Biochemist: Which surface of UPF0178 protein Exig_1155, a protein from Bacillota, does this two-helix, 70-residue minibinder cover? The sequence shown may be only one domain of the protein.
Target sequence: MKIWIDADGCPVVDLTIRLSRGYEVFLVCDTAHQFNRAGATTITIGQGHDAVDFAIVNRMAPGDIVVTQDYGLAALALARKGQAIDQNGRVFTNENIDFLLHTRHVGQEIRRAGGRTKGPKKRTRQEDASFEQSFSRLLTEKTD
Starting binder: NPGGSEEERERRIRMLRRSLRYRRRILSLLQRLLRQAEAAGNEDDAANIRKQVRLWRRYIRRIEEELAAL

Co-folded model of the target and the binder:
């Protein structure tokens, strides 16, 4: 089982590496960013629409975990029989992606993703704890 | 209030159209992944991706039906 981090804009890189001791961890980013972290292998991908998405899903195997906030990448990971989780600990399923894209929630998610409706927020201890709880559960439930 | 009802209907149409664009993008990504799996001869992957393509076509159809009802 490998751990794939969609690293650009990811606030849980270091937390994920810490939780993933004993697993192969890959940080995937575009050529505009370079990340080096002990405990992870960095893969730098050329710029382009969906370039990071396909770099991950073409290298992943069934049972791998993808850390991302991108619904497209999450859907692709599920299609590869992988798992996808966001930085707040939401474990993606096709059903909850469909629900989040429904009109009531898509309008709300688009506004948050597309603009600063509130000022910048630091991550809270609760947000980190929520991710840690959900991510650790995925590691224990999917060991072969 | 007829004016409020029409504004609410228009807002709903815009939201459904945005949802439809995102769902069509997901389908397009899945279809690209399917073509790669077929080209590589990965039939187990291709079979699973085809299930996801059918699922997302159903999700898209549901939104199209909601739009047609407005």
């Amino acid at each position: 089982m490998k751990i794939w981090i969609d690293a650009d804009g990811c606030p849980v890189v270091d937390l994920t590496i810490r939780l993933s001791r004993g697993y192969e961890v890959f940080l995937v980013c575009d050529t505009a960013h370079q990340f080096n972290r002990a405990g992870a292998t960095t893969i730098t991908i050329g710029q382009g629409h969906d370039a990071v998405d396909f770099a991950i899903v073409n290298r992943m195997a069934p049972g791998d975990i993808v850390v991302t906030q991108d619904y497209g990448l999450a859907a692709l990971a599920l299609a590869r029989k992988g798992q996808a989780i966001d930085q707040n600990g939401r474990v993606f399923t096709n059903e909850n992606i469909d629900f989040l894209l429904h009109t009531r929630h898509v309008g709300q998610e688009i506004r948050r993703a597309g603009g600063r409706t509130k000022g910048p927020k630091k991550r809270t201890r609760q947000e980190d704890a929520s991710f840690e709880q959900s991510f650790s559960r995925l590691l224990t439930e999917k060991t072969d | 209030n007829p004016g409020g009802s029409e504004e609410e209907r228009e807002r709903r149409i815009r939201m459904l159209r945005r949802s439809l664009r995102y769902r069509r993008r997901i389908l397009s990504l899945l279809q690209r992944l399917l073509r790669q799996a077929e080209a590589a001869g990965n039939e187990d992957d291709a079979a699973n991706i085809r299930k996801q393509v059918r699922l997302w076509r159903r999700y898209i159809r549901r939104i199209e039906e909601e739009l047609a009802a407005l």

Structural biologist: A mostly helical one. The target's F54, Y71, L76, I97 and L101 offer greasy contacts, with acids D50, D53, D98 and E109 and bases R80, K81 and R112 around them. H102 and H105 lie on the same face, and N58 and N94 add polar spots. The binder's helix 1 sets L29, L30 and L33 on the F54/L76 patch and R23 on D98; its helix 2 brings W56 to I97 and L101. Nobody has made or tested any of these binders: structures and binding effects alike are computed.

Biochemist: Could I trouble you to assess whether R18L, Q36H, I49K and L55K together turn this into a better or a worse binder? Q36 packs against the target's F54 and hydrogen-bonds N58, L55 packs on N94, I49 only grazes A79, and R18 has no steady contact.

Structural biologist: A much worse binder, by prediction, so the baseline stays. The model settles on no reliable placement, so no new contacts can be read. Two lysines replacing greasy residues on helix 2 may be part of the problem, but the four edits can't be separated.

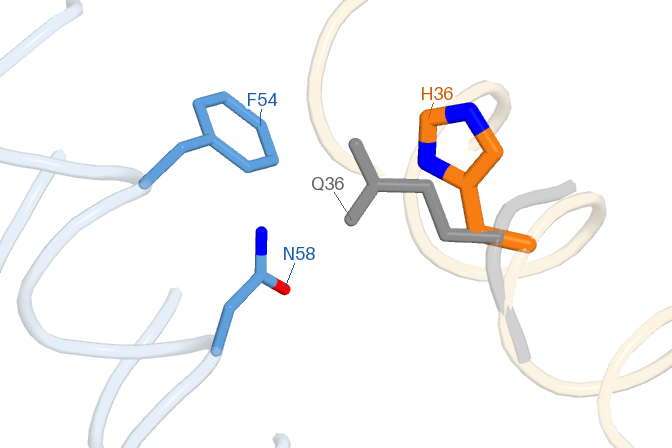
Q36H laid onto the earlier design's pose near the target's F54 and N58, with the old side chain gray, the new one orange and the target's residues blue. Throughout, dashed lines are the polar contacts of just the one model drawn; the text counts only contacts that most of the models share.

Biochemist: If R12H, R18K, Y22F and L29F were made, would binding to the target suffer? Y22 packs on L101 and L29 on F54, G72 and L76, while R12 and R18 touch nothing steadily.

Structural biologist: Yes, heavily, the model expects, and the baseline is kept. The binder shifts. F22 reaches Y71, G72, L101 and H105, K18 meets H105 and Q108, and F29 packs on D53, F54 and L76. But L33 loses F54 and L76, and Q36 loses F54. The bulkier ring at position 29 may crowd its neighbours, though no single edit is isolated.

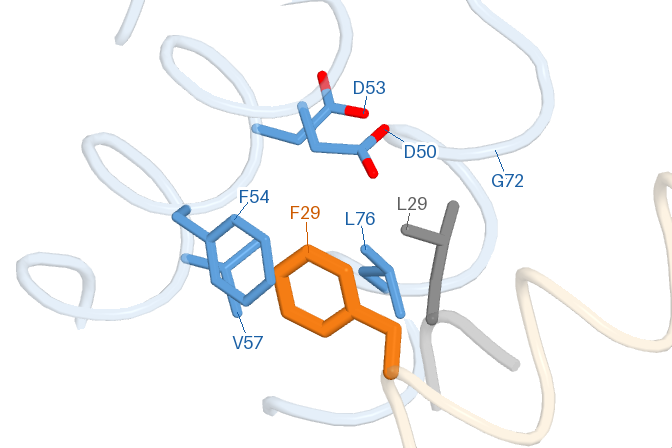
L to F at position 29, shown with the target's D50, D53, F54, V57, G72 and L76.

Biochemist: Categorise R23K with Q52D: affinity-enhancing, affinity-reducing, or affinity-neutral? R23 forms a salt bridge with D98, hydrogen-bonds its backbone and packs on L101. Q52 packs on A79 and hydrogen-bonds N94.

Structural biologist: Affinity-reducing, and strongly so in the predictions. The baseline is unchanged. No trustworthy placement emerges, so the new contacts are unknown. Lysine keeps the positive charge but has fewer hydrogen-bonding groups than arginine, which may matter at D98; Q52D could contribute as well.

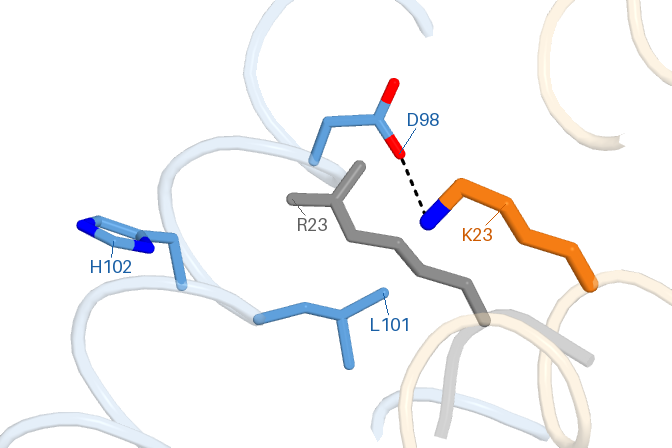
R to K at position 23, near the target's D98, L101 and H102.

Biochemist: How's binding affected by L16F, L33I, Q36M and L55I? L33 packs on F54, L76 and R80, Q36 holds F54 and N58, L55 packs on N94, and L16 has no steady contact.

Structural biologist: Very negatively, according to the model, so we stay with the baseline. The binder moves again: I33 now packs on V57, A79 and R80, I55 on D98, and M36 on nothing steady. W56 gains A75 and D45 pairs with K81, yet R23 loses D98 and L101 entirely. Losing that charged anchor plausibly costs the most, whichever edit causes the shift.

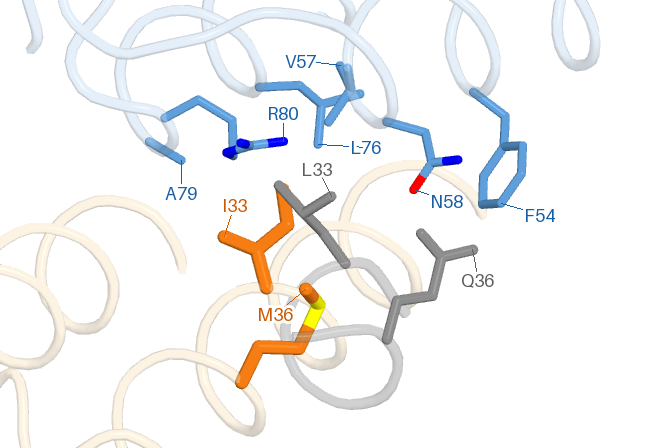
L33I and Q36M, with the target's F54, V57, N58, L76, A79 and R80.

Biochemist: Would the R12Y, D45R, L55K and E66D variant hurt the binder's grip on the target? D45 makes a salt bridge with R80, L55 packs on N94, E66 only brushes H102, and R12 is free of steady contact.

Structural biologist: Yes, it is predicted to weaken binding badly, and the baseline holds its place. Again there is no dependable placement to read contacts from. D45R would set a positive charge near the target's positive R80, a likely source of repulsion, but three other edits come with it.

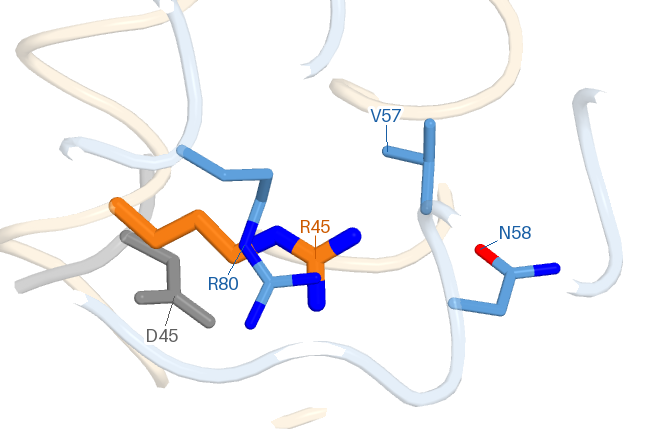
D to R at position 45, shown with the target's V57, N58 and R80.

Biochemist: Could you judge whether M15I plus Y22D makes a better or a worse binder? M15 has no steady contact, and Y22 packs on L101.

Structural biologist: A better binder, by prediction, and it becomes the new baseline. I15 packs on H105, V106 and E109, while D22 hydrogen-bonds and packs on H105. Nearby, R11 packs on E109 and R14 forms a salt bridge with it, though R14 also sits close to the like-charged R112. L55 loses N94. The wider contact around H105 and E109 probably helps, but the two edits' shares are unknown.

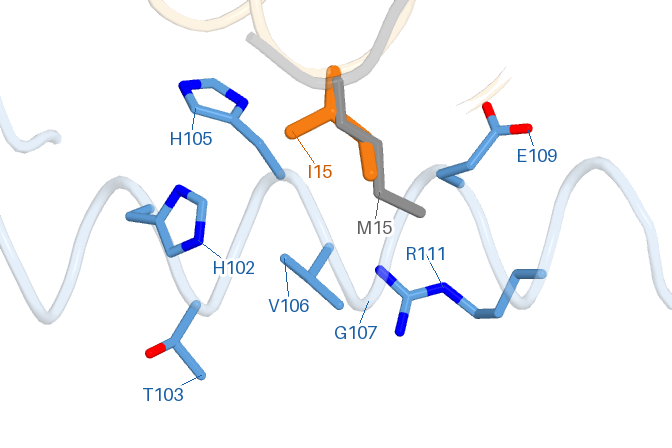
M to I at position 15, near the target's H102, T103, H105, V106, G107, E109 and R111.

Biochemist: If R18F and D45V were made on this new baseline, would binding suffer? R18 now packs on H105 and pairs with E109, with R112's like charge nearby. D45 still has its salt bridge with R80.

Structural biologist: No, it is expected to hold about steady, so the baseline remains. F18 keeps its packing on H105 but gives up the charge pair, and V45 barely meets R80. Phenylalanine's aromatic contact with H105 may offset some of the lost charge pairing.

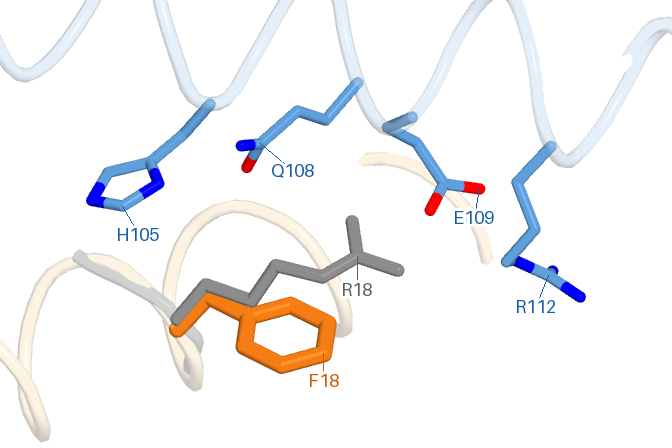
R to F at position 18, with the target's H105, Q108, E109 and R112.

Biochemist: Categorise Q52L with W56L: affinity-enhancing, affinity-reducing, or affinity-neutral? Q52 packs on A79 and hydrogen-bonds N94; W56 packs on I97 and L101.

Structural biologist: Affinity-reducing by a large margin, in the model's view. The baseline carries on. The placement is too uncertain to list new contacts. Leucine is much smaller than tryptophan, so W56L probably gives up contact with I97 and L101, but the pair of edits was never split.

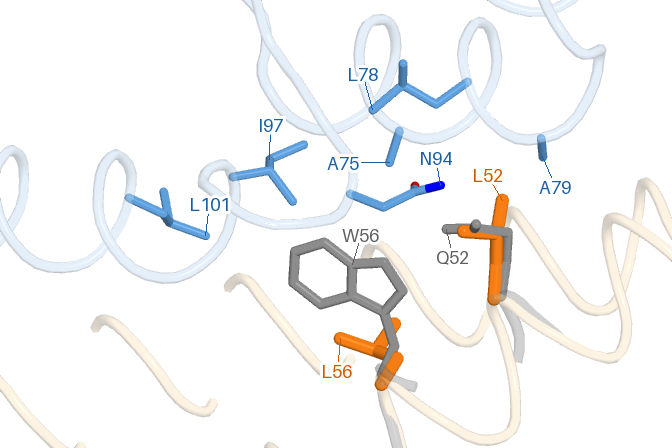
Q52L and W56L laid onto the earlier design's pose, with the target's A75, L78, A79, N94, I97 and L101.

Biochemist: How do R14Y, D22E, L30K and W56E affect binding? R14 pairs with E109 and packs on R112, D22 holds H105, L30 packs on L76, and W56 covers I97 and L101.

Structural biologist: Very negatively, the predictions say, and the baseline is retained. Y14 still packs on E109, E22 moves to L101, K30 touches A75, and E56 has no steady contact. L33 gains V57, but R11 and I15 lose E109, and R23 loses L101. Putting a charge where W56 met greasy residues is a likely contributor among the four.

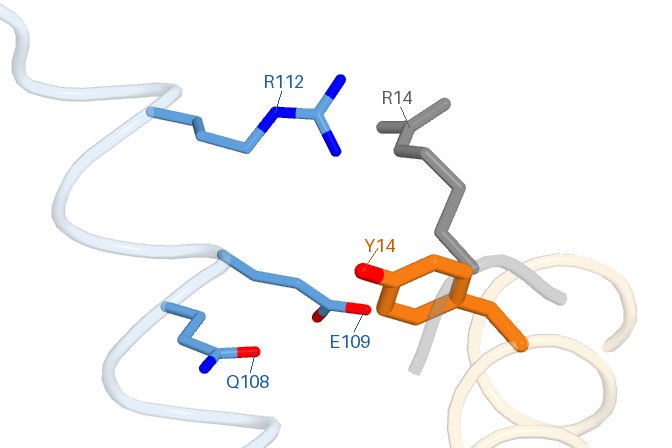
R to Y at position 14, shown with the target's Q108, E109 and R112.

Biochemist: Would the I15Y and Q36M variant hurt the binder's grip? I15 packs on H105, V106 and E109, and Q36 packs on F54 and hydrogen-bonds N58.

Structural biologist: No, binding should hold about steady, by prediction, and the baseline stays put. Y15 hydrogen-bonds H102 and packs on H102 and H105; M36 keeps F54 but not N58. R32 gains a salt bridge with D50, while R11 and R14 lose E109. The gains and losses may roughly cancel.

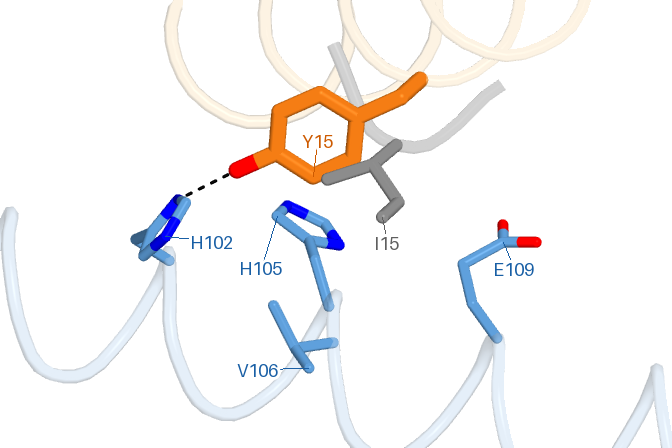
I to Y at position 15, with the target's H102, H105, V106 and E109.

Biochemist: Do D22Y and N48Q together give a better or a worse binder? D22 holds H105 by packing and a hydrogen bond, and N48 packs on K81.

Structural biologist: A far worse one, in the model, so nothing carries forward. Y22 hydrogen-bonds D70 instead of holding H105, and Q48 hydrogen-bonds N94. I26 loses Y71, and R18 moves away from the like charge of R112. Losing H105 at position 22 may hurt, but these contacts don't account for so large a drop.

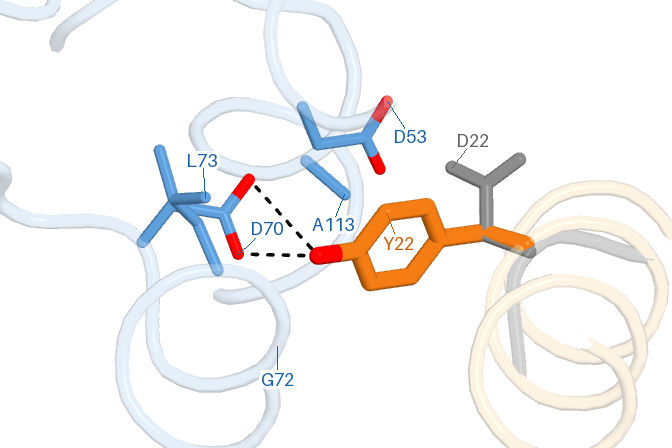
D to Y at position 22, the old binder laid onto the new pose, near the target's D53, D70, G72, L73 and A113.

Biochemist: Would binding suffer if N48S and Y59N were made? N48 packs on K81, and Y59 packs on D98.

Structural biologist: No, it is predicted to stay about level, leaving the baseline as it was. S48's side chain hydrogen-bonds the backbone of A79, while N59 only skims D98 and I26 loses G72. The new hydrogen bond may make up for the weaker packing.

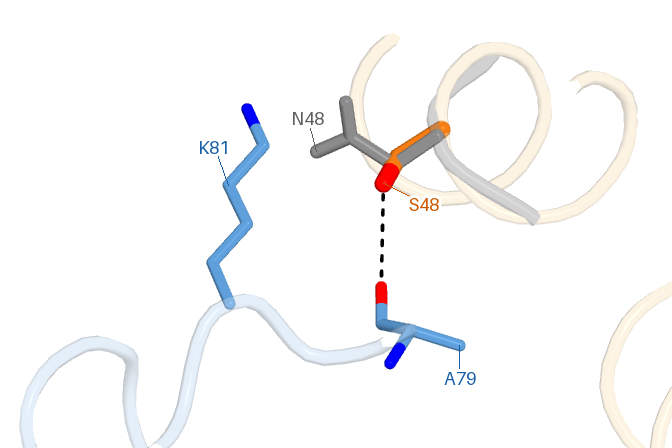
N to S at position 48, with the target's A79 and K81.

Biochemist: How would you categorise S19G, I49V, Q52S and Y59N: affinity-enhancing, affinity-reducing, or affinity-neutral? S19 packs on H105, I49 grazes A79, Q52 packs on A79 and hydrogen-bonds N94, and Y59 packs on D98.

Structural biologist: Affinity-enhancing, the model predicts, and all four edits enter the new baseline. G19 barely meets H105, V49 still grazes A79, S52 keeps A79 without the N94 hydrogen bond, and N59 packs on D98. L55 regains N94, while I26 loses G72. Those contacts don't clearly explain the gain, and no edit can claim it alone.

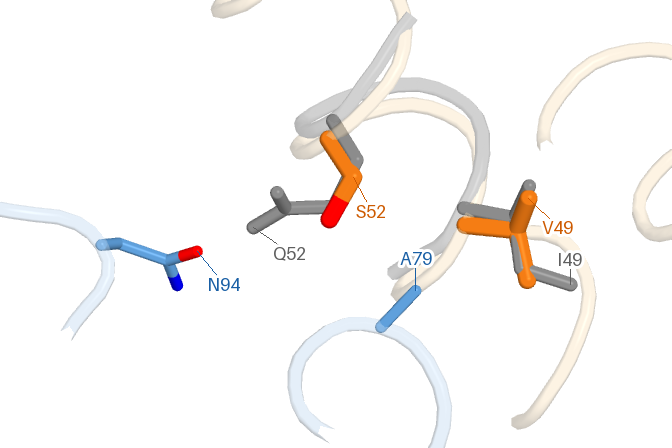
Q52S and I49V, shown with the target's A79 and N94.

Biochemist: What do R11A and R18G do to binding? R11 packs on E109, and R18 packs on H105 and forms a salt bridge with E109.

Structural biologist: Very little, according to the predictions, so the baseline is kept. A11 still packs on E109, and G18's backbone hydrogen-bonds H105. D22 gains a salt bridge with R104, and W56 gains N94 and D98 but loses A75. I26 loses Y71 and N59 loses D98. The new polar contacts may compensate for R18's missing side chain.

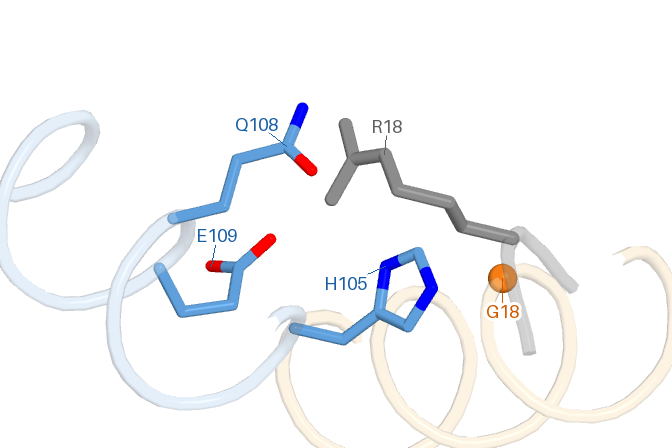
R to G at position 18, near the target's H105, Q108 and E109.

Biochemist: Would I15F with R18E weaken the grip? I15 packs on H105, V106 and E109; R18 packs on H105 and pairs with E109.

Structural biologist: No, the modelled binding is about the same, and the baseline doesn't change. F15 keeps all three contacts and adds H102. E18 sits near the like-charged E109 but pairs with R112. W56 gains D98, and R11 loses E109. With both charges close by, position 18 can probably swap one partner for the other.

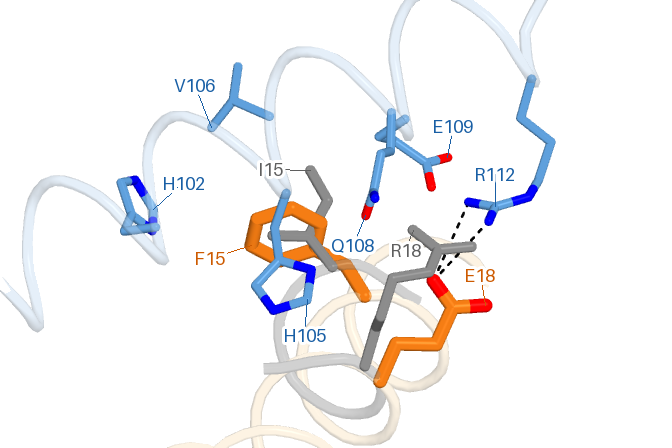
I15F and R18E, with the target's H102, H105, V106, Q108, E109 and R112.

Biochemist: And R12A with N48S, better or worse? R12 has no steady contact, and N48 packs on K81.

Structural biologist: Neither; it is computed to be comparable, and the baseline stands. A12 also touches nothing steadily. S48 keeps K81 and its side chain hydrogen-bonds the backbone of A79. Serine is smaller but still polar, which probably suits this spot.

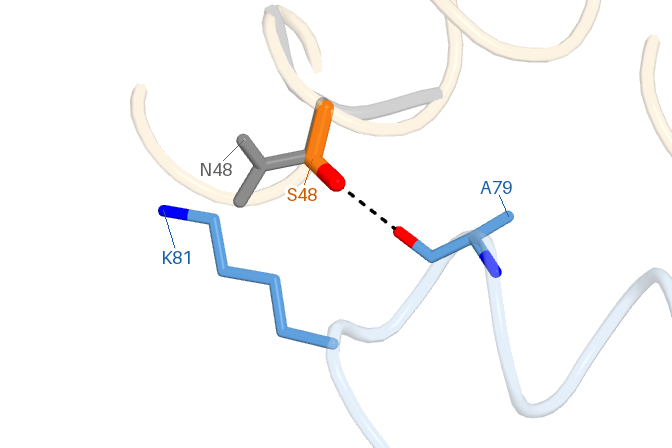
N to S at position 48 in the variant that also carries R12A, with the target's A79 and K81.

Biochemist: Which design comes out best overall?

Structural biologist: The baseline carrying M15I, S19G, Y22D, I49V, Q52S and Y59N. It is predicted to be far better than the starting design, with a confidently modelled interface.
Final binder: NPGGSEEERERRIRILRRGLRDRRRILSLLQRLLRQAEAAGNEDDAANVRKSVRLWRRNIRRIEEELAAL

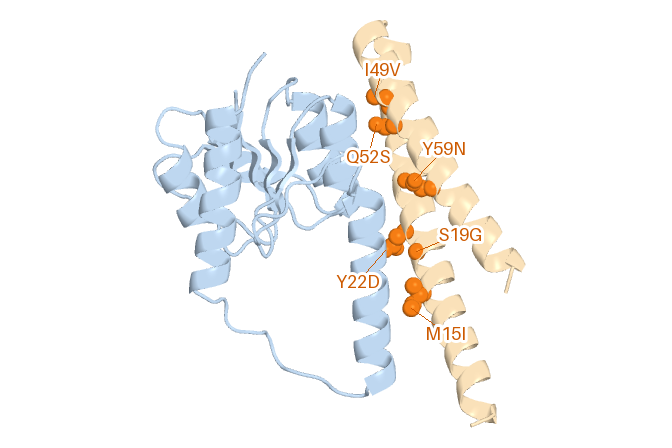
The whole final complex, target pale blue and binder pale orange, with the side chains that differ from the start as orange spheres.

Biochemist: So what does this target want from a binder?

Structural biologist: The predictions favor a greasy core on helix 1: L29, L30 and L33 on F54, G72 and L76. Variants altering these did much worse, always alongside other edits. Keep arginine at 23 for D98 and L101, and a large aromatic at 56 for I97 and L101; both W56L and W56E came in poor variants.

Near H105, position 15 accepts isoleucine, tyrosine or phenylalanine. Aspartate at 22 looks preferable to tyrosine, though that edit never stood alone. Position 18 is forgiving: phenylalanine, glycine and glutamate all hold level there in the later baselines.

On helix 2, small polar residues suit 48 and 52, and asparagine is acceptable at 59. D45's salt bridge with R80 seems dispensable, since valine is tolerated, but a positive charge there is a risk. Avoid lysine at 55: both variants with it lost a reliable placement, though other edits were present each time.